Client: The target is the bacterial phosphocarrier protein HPr: MIKKKLTITNQLGLHARASMKLHDLANRFESRVNIQTSTTCIDAKDILEIMSLAASKGSDITLTCDGPDEKSAINDISRLIENKFDEE

My starting binder is a nanobody: QVQLQESGGGLVQPGGSLRLSCAASGSVSGIEYVGWYRQDPGKGRELVALILGLDIIGYAGSVKGRFTISRDNAKNTVYLEMSSLKPEDTAVYYCNAEVELSPRIAEIFWGQGTQVTVSS

A model of the two together, with the target as the first chain:
């Protein structure tokens, strides 16, 4: 299990298109992928849970990857978020 | 501008069915997301079903297997078919649409809501 703290920095946050990119990438891994705020923990493989999180620009999150490919998952997913979902 | 109009709510007995409609008008070609939310008095809105992009669909655990979201592109209308209704499904149901104008600008539109009441 690997955890990484991240901040949402893209202008629109986890809006529809960013959420779709996160969902699609997370589903490529066998590992469990969770995103946690101070109050909520969601499964990043479930699009409804991602959209329900409604994380905005400036939100602090903890990404958790747990499974056989957790190193690849944490690296690729954190890069997507740090690169502002390849949108900016 | 996008306008959303919900319809199809009403009073139904437990175990009953309803179909909600969300008709979109105006500049509808840019709609990327449609979600159905519900709200009890004094509470926040709960996302219960969504369509994202062409074919990504999601449901809240509380409605999975009972609710079905679908889209008719010719009518610019999204439906929520609700079956096996329970008293806890009683709420005002809202549709919400997101139009992404650019990577930095999105517009969000809400309908005015339709009441669903499930009661003996």
């Amino acid at each position: 299990m690997i955890k990484k703290k991240l901040t949402i920095t893209n202008q629109l946050g986890l809006h529809a298109r960013a959420s779709m990119k996160l969902h699609d990438l997370a589903n490529r891994f066998e590992s469990r992928v969770n995103i946690q705020t101070s109050t909520t923990c969601i499964d990043a493989k479930d699009i409804l849970e991602i959209m329900s999180l409604a994380a905005s620009k400036g939100s602090d999150i903890t990404l958790t990857c747990d499974g056989p490919d957790e190193k690849s998952a944490i690296n690729d997913i954190s890069r997507l978020i740090e690169n502002k979902f390849d949108e900016e | 501008q996008v306008q959303l109009q919900e319809s199809g709510g009403g009073l139904v007995q437990p175990g009953g069915s309803l179909r909600l409609s969300c008709a979109a008008s105006g500049s509808v070609s840019g709609i990327e997301y449609v979600g159905w939310y519900r709200q009890d008095p004094g509470k926040g809105r709960e996302l219960v079903a969504l369509i994202l992009g062409l074919d990504i669909i999601g449901y809240a655990g509380s409605v999975k297997g009972r609710f079905t979201i679908s889209r008719d592109n010719a009518k610019n209308t999204v439906y929520l078919e609700m079956s096996s209704l329970k008293p806890e499904d009683t709420a005002v149901y809202y549709c919400n649409a997101e139009v992404e104008l650019s990577p930095r600008i999105a517009e969000i539109f809400w309908g005015q809501g339709t009441q669903v009441t499930v009661s003996s």

What is the site like?

Consultant: The target's helices offer a hydrophobic patch of A16, M20, I47, L48 and M51, near H23 and the positively charged R17. Its loops add Q11, L12, H15 and the acidic D46, E87 and E88. The binder's CDR2 covers the patch, while CDR3 reaches the loops. Numbering is sequential along each chain, without an antibody scheme. Every structure here, and every gain, loss or tie, is computed rather than measured.

Client: What do V28I and R104E do to the starting binder?

Consultant: The design is computed to be strongly unfavorable. Position 28 makes no steady contact either way. R104 in CDR3 rests against target Q11 and forms a salt bridge with target E88. Glutamate loses both, which may explain the drop.

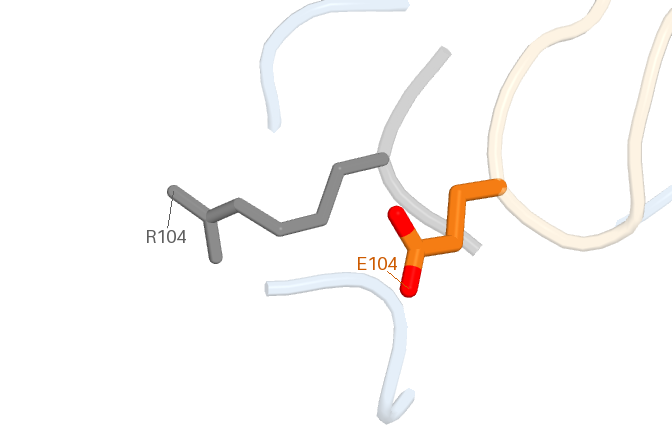
R104E, with the old binder overlaid on the new pose and no target residue close enough to draw; close-ups show old side chains gray, new ones orange and target residues blue. Dashes in these pictures mark polar contacts in a single prediction; the text follows the consensus of the predictions, so the two can differ.

Client: What about L54N and I56L in CDR2?

Consultant: The modelled interaction gets stronger, making this the incumbent, the best design so far. N54 reaches target M20, which leucine does not. L56 keeps target I47 and trades M20 for H23. Binder E100 also gains hydrogen bonds to the backbone of target A16 and R17. The fit may be better, but neither change can be credited alone.

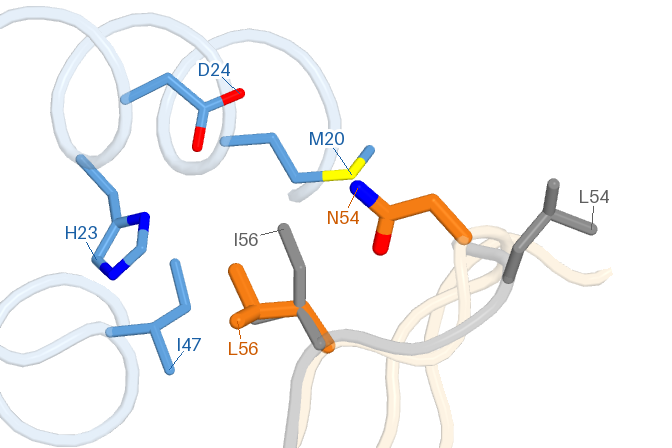
I56L and L54N with target M20, H23, D24 and I47.

Client: And E32H, Y59V and E100Q on that incumbent?

Consultant: It is expected to be a much weaker binder. E32 in CDR1 and E100 in CDR3 both form salt bridges with target R17. H32 merely lies against it, and Q100 grazes it, losing the hydrogen bonds too. Position 59 brushes target L48 either way. Removing both charge partners plausibly hurts.

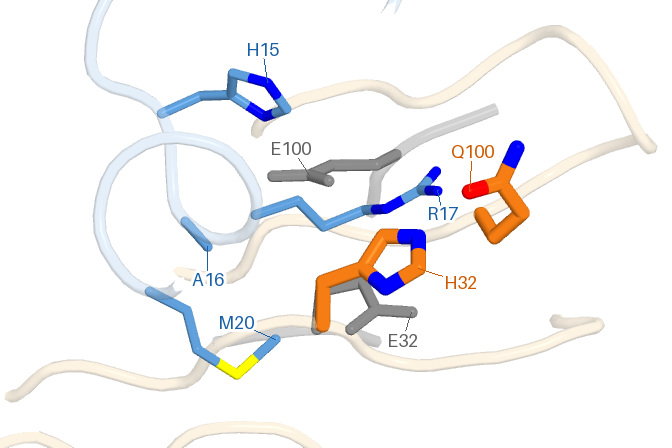
E100Q and E32H with target H15, A16, R17 and M20.

Client: How do N54W and E98Y fare?

Consultant: The modelled interaction gets much weaker. W54 loses touch with target M20. In CDR3, Y98 leans on target H15 but gives up glutamate's hydrogen bond to the target's A16 backbone, and E100's backbone bonds go too. Aromatic bulk seems a poor substitute for those bonds.

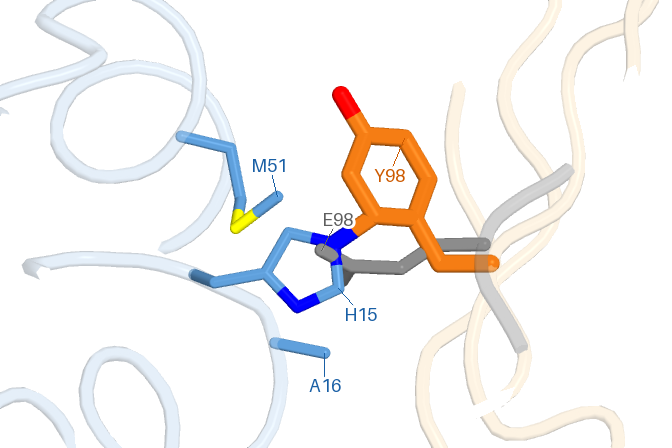
E98Y with target H15, A16 and M51.

Client: Suppose we take N54L, E100L and P103Y.

Consultant: That is computed to be unfavorable. L54 lets go of target M20, and Y103 loses proline's contact with target E87. L100 still touches target R17 but cannot form a salt bridge or side-chain hydrogen bonds. Any of these losses could contribute.

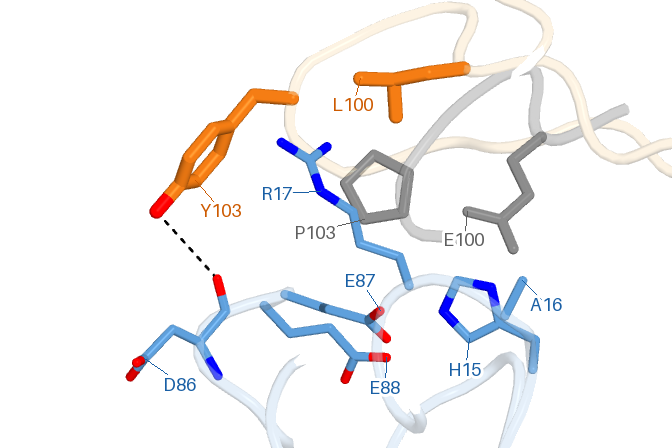
E100L and P103Y with target H15, A16, R17, D86, E87 and E88.

Client: What happens with L56Y, P103A and I105M?

Consultant: A far weaker binder is expected. Y56 keeps target I47 but loses H23, and M105 loses a faint contact with target L12. A103 exchanges target E87 for a backbone hydrogen bond to R17, while binder E32 loses its salt bridge. The ring at 56 may disturb CDR2's fit.

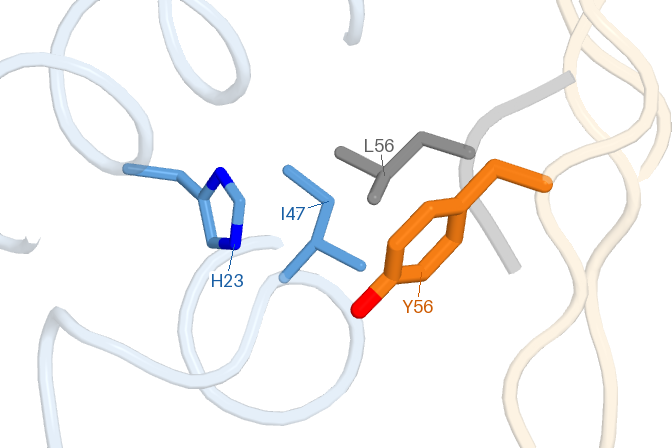
L56Y with target H23 and I47.

Client: And E32D, L52M and A106L?

Consultant: These are computed to be favorable and give a new incumbent. D32 keeps the salt bridge with target R17. The flexible M52 adds target A16 and M51 to leucine's M20 and I47. In CDR3, L106 reaches target H15 as well as L12. Fuller hydrophobic packing probably helps, though the changes are not separated.

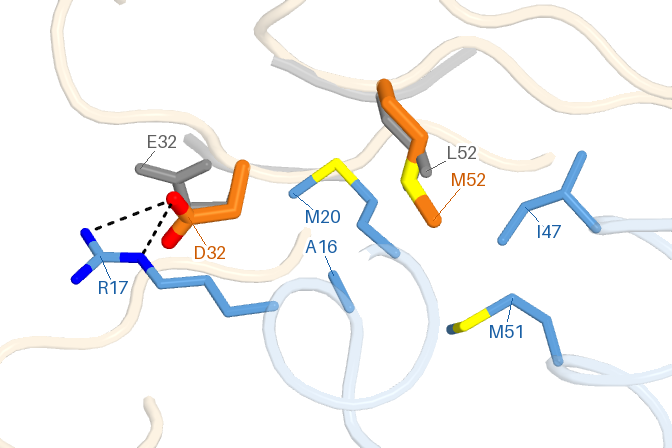
L52M and E32D with target A16, R17, M20, I47 and M51.

Client: From there, what about I57K with R104E?

Consultant: The modelled interaction gets weaker. Position 57 only skims target I47 before and after. E104 loses arginine's contact with target Q11, and binder M52 and L56 slip off target M51 and H23, respectively. That looser packing could be the cost.

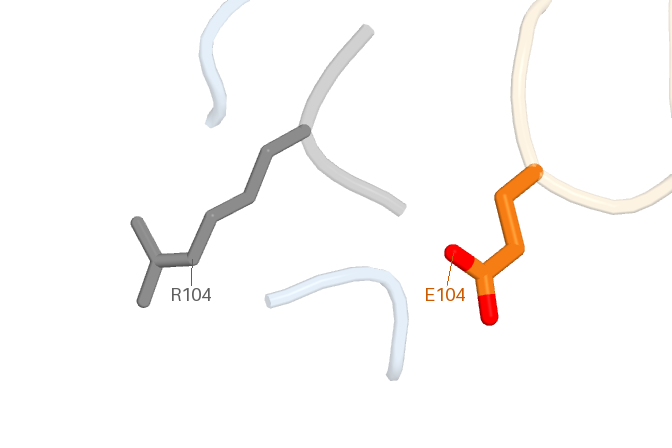
R104E, with the old binder overlaid on the new pose and no target residue near enough to show.

Client: And R104E alongside G53S and E100A?

Consultant: The modelled interaction is about unchanged, so the incumbent stays. S53 grazes target M20. A100 still touches target R17, without the salt bridge or the hydrogen bond to target H15. Here E104 keeps target Q11, so glutamate at 104 is not always costly.

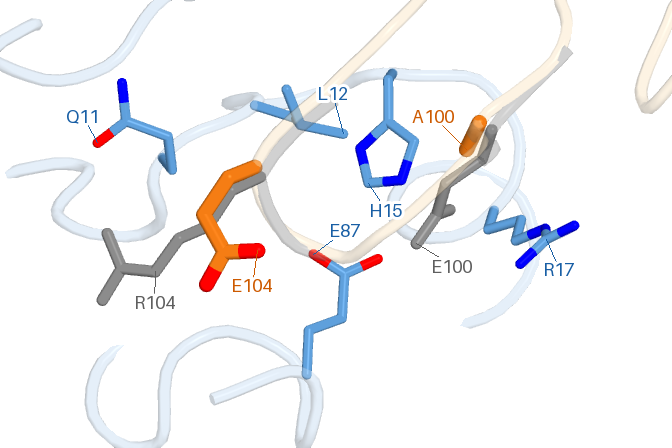
E100A and R104E with target Q11, L12, H15, R17 and E87.

Client: What if E100A comes with Y33M?

Consultant: That is computed to be neutral, and is not carried forward. In CDR1, M33 barely reaches target A16 and M51, where tyrosine packs. A100 touches target R17 and hydrogen-bonds to it through the backbone. E100's charge looks dispensable here, perhaps because its attraction to R17 is offset by repulsion from target E87.

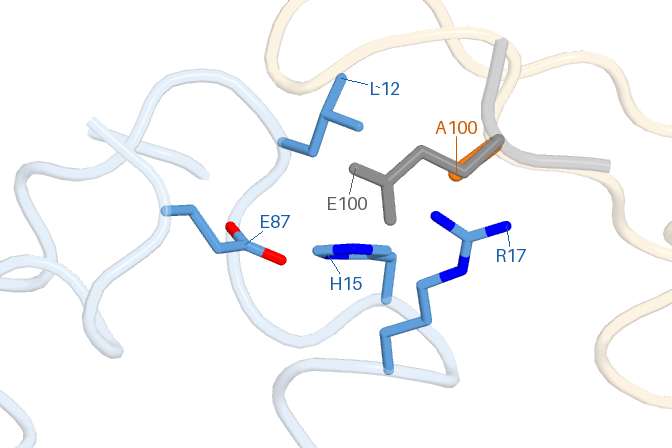
E100A with target L12, H15, R17 and E87.

Client: How about N54I and L56F?

Consultant: Expect a much weaker binder. I54 loses a faint contact with target M20. F56 adds M20 to target H23 and I47, but binder L50 and M52 both lose target M51. The ring may gain its contact at its neighbors' expense.

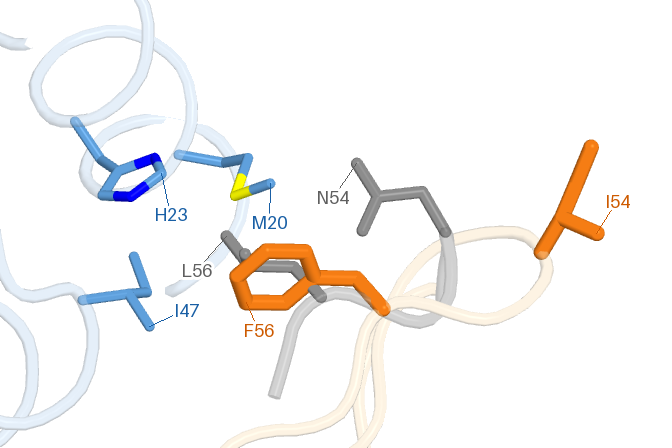
L56F and N54I with target M20, H23 and I47.

Client: What do E98L and P103H do?

Consultant: They are computed to be highly unfavorable. L98 lies against target H15 and A16 but cannot hydrogen-bond to the A16 backbone, and H103 loses target E87. As with tyrosine at 98, packing apparently fails to replace that bond, though neither substitution comes alone.

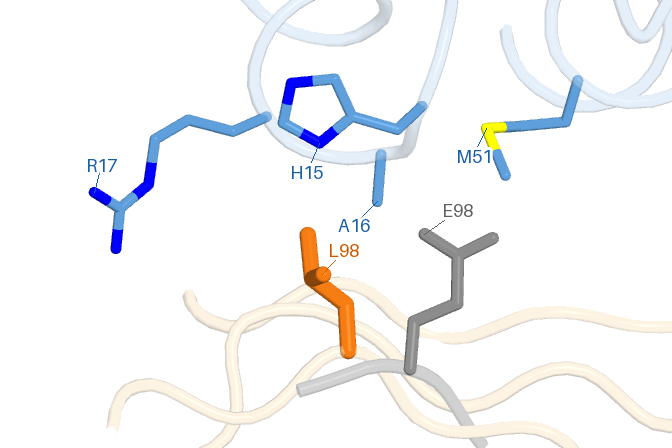
E98L with target H15, A16, R17 and M51.

Client: And V34Y with P103S?

Consultant: The design is expected to bind about as well as the incumbent, which stays. Position 34 has no steady target contact either way. S103 only brushes target Q11, L12 and E87, suggesting that proline's packing on E87 contributes little.

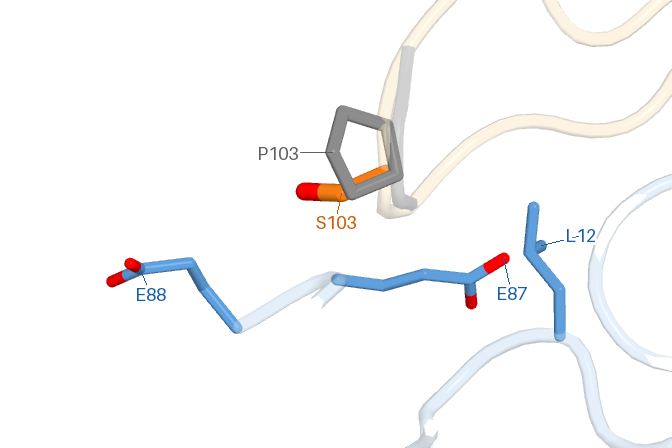
P103S with target L12, E87 and E88.

Client: What comes of E100R and P103K?

Consultant: The modelled interaction holds level, leaving the incumbent in place. R100 still packs against target L12 and R17, but replaces the salt bridge with a like charge beside R17. K103 skims target L12 and E87. The contacts do not explain why this reversal is tolerated.

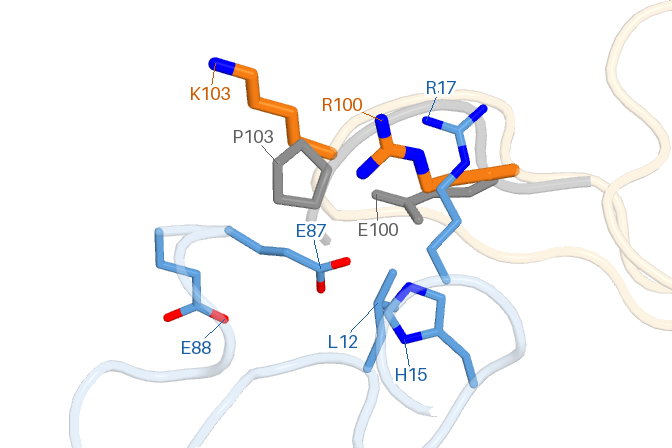
E100R and P103K with target L12, H15, R17, E87 and E88.

Client: What about D32V and Y59N?

Consultant: The modelled interaction gets far weaker. V32 loses both the packing and the salt bridge with target R17, while position 59 still grazes target L48. As with histidine at 32, losing the acid is a likely cause, although both designs also alter Y59.

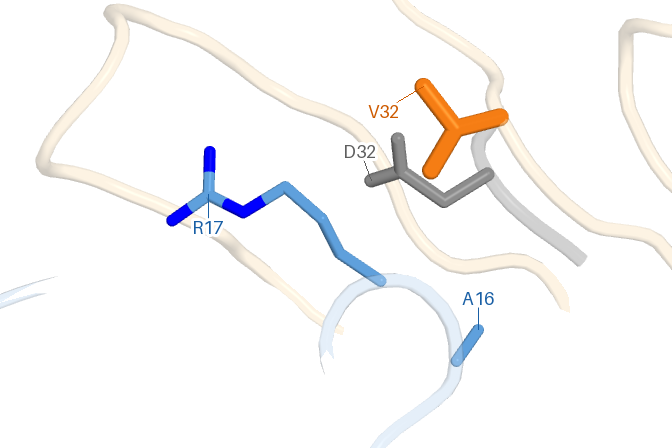
D32V with target A16 and R17.

Client: And G58D with R104K?

Consultant: The pair is computed to be very unfavorable. In CDR2, D58 presses on target I47 and L48, which glycine barely reaches, and sits near the like charge of target D46. K104 loses target Q11. An acid against hydrophobic residues and another acid is probably costly.

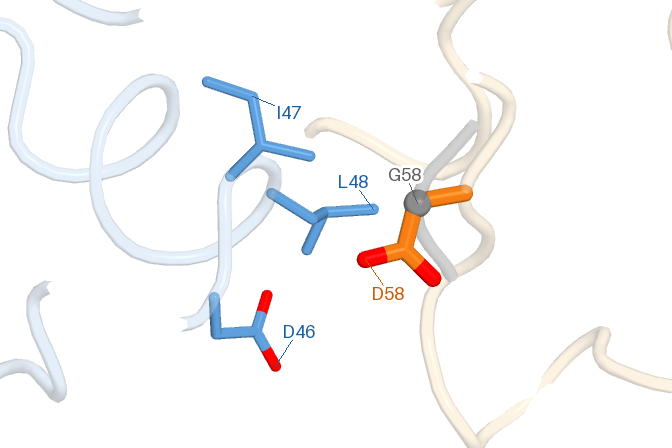
G58D with target D46, I47 and L48.

Client: How do L50I and L106F compare?

Consultant: This is expected to be a far weaker binder. In CDR2, I50 keeps target I47 and L48 but loses M51, as does binder M52. F106 adds target R17 to L12 and H15, while binder D32 packs less against R17. Branching nearer the backbone at 50 may leave the patch poorly covered.

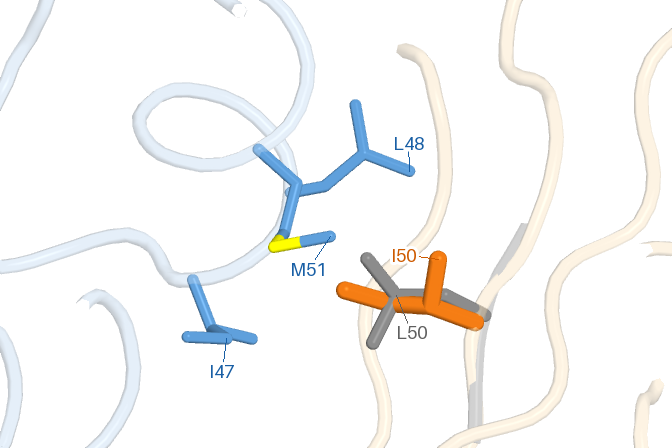
L50I with target I47, L48 and M51.

Client: And Y59N with P103K?

Consultant: The modelled interaction gets weaker. N59 brushes target L48 as tyrosine does, K103 loses target E87, and binder M52 loses target M51. P103K is tolerated alongside E100R, so suspicion falls on Y59N, though its own contacts do not explain the decline.

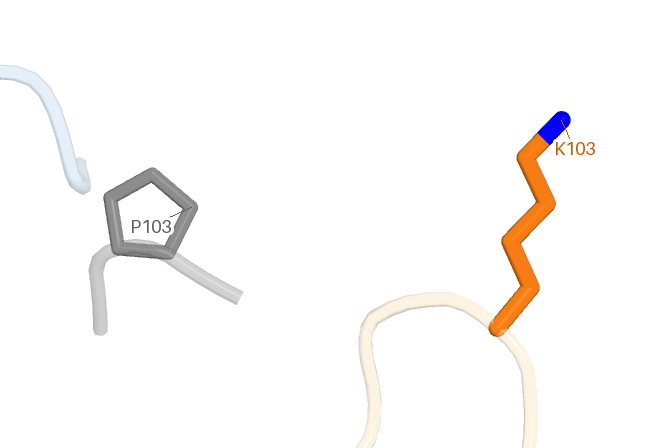
P103K, with the old binder overlaid on the new pose and no target residue within drawing range.

Client: Which design is best overall?

Consultant: The incumbent carrying E32D, L52M, L54N, I56L and A106L. It is expected to be a much stronger binder than the start, and its interface is predicted with confidence.

Its sequence is: QVQLQESGGGLVQPGGSLRLSCAASGSVSGIDYVGWYRQDPGKGRELVALIMGNDLIGYAGSVKGRFTISRDNAKNTVYLEMSSLKPEDTAVYYCNAEVELSPRILEIFWGQGTQVTVSS

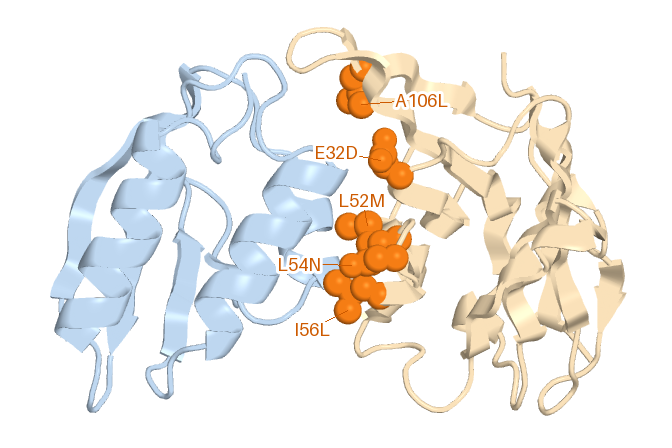
The whole final complex, target pale blue and binder pale orange, with side chains that differ from the start as orange spheres.

Client: So what does this target want from a binder?

Consultant: The predictions favor hydrophobic side chains over the helical patch, supplied by the binder's framework L47 and its L50, M52 and L56, with L106 against target L12 and H15. They also favor an acid at binder position 32 for target R17, and glutamate at 98 for the target's A16 backbone. Binder positions 33, 100 and 103 tolerate some substitutions.

Because the changes come in groups, the cautions are inferences. The predictions argue against aromatic rings at 56, an acid at 58 beside target D46, replacing Y59, and changes that pull CDR2 away from target M51.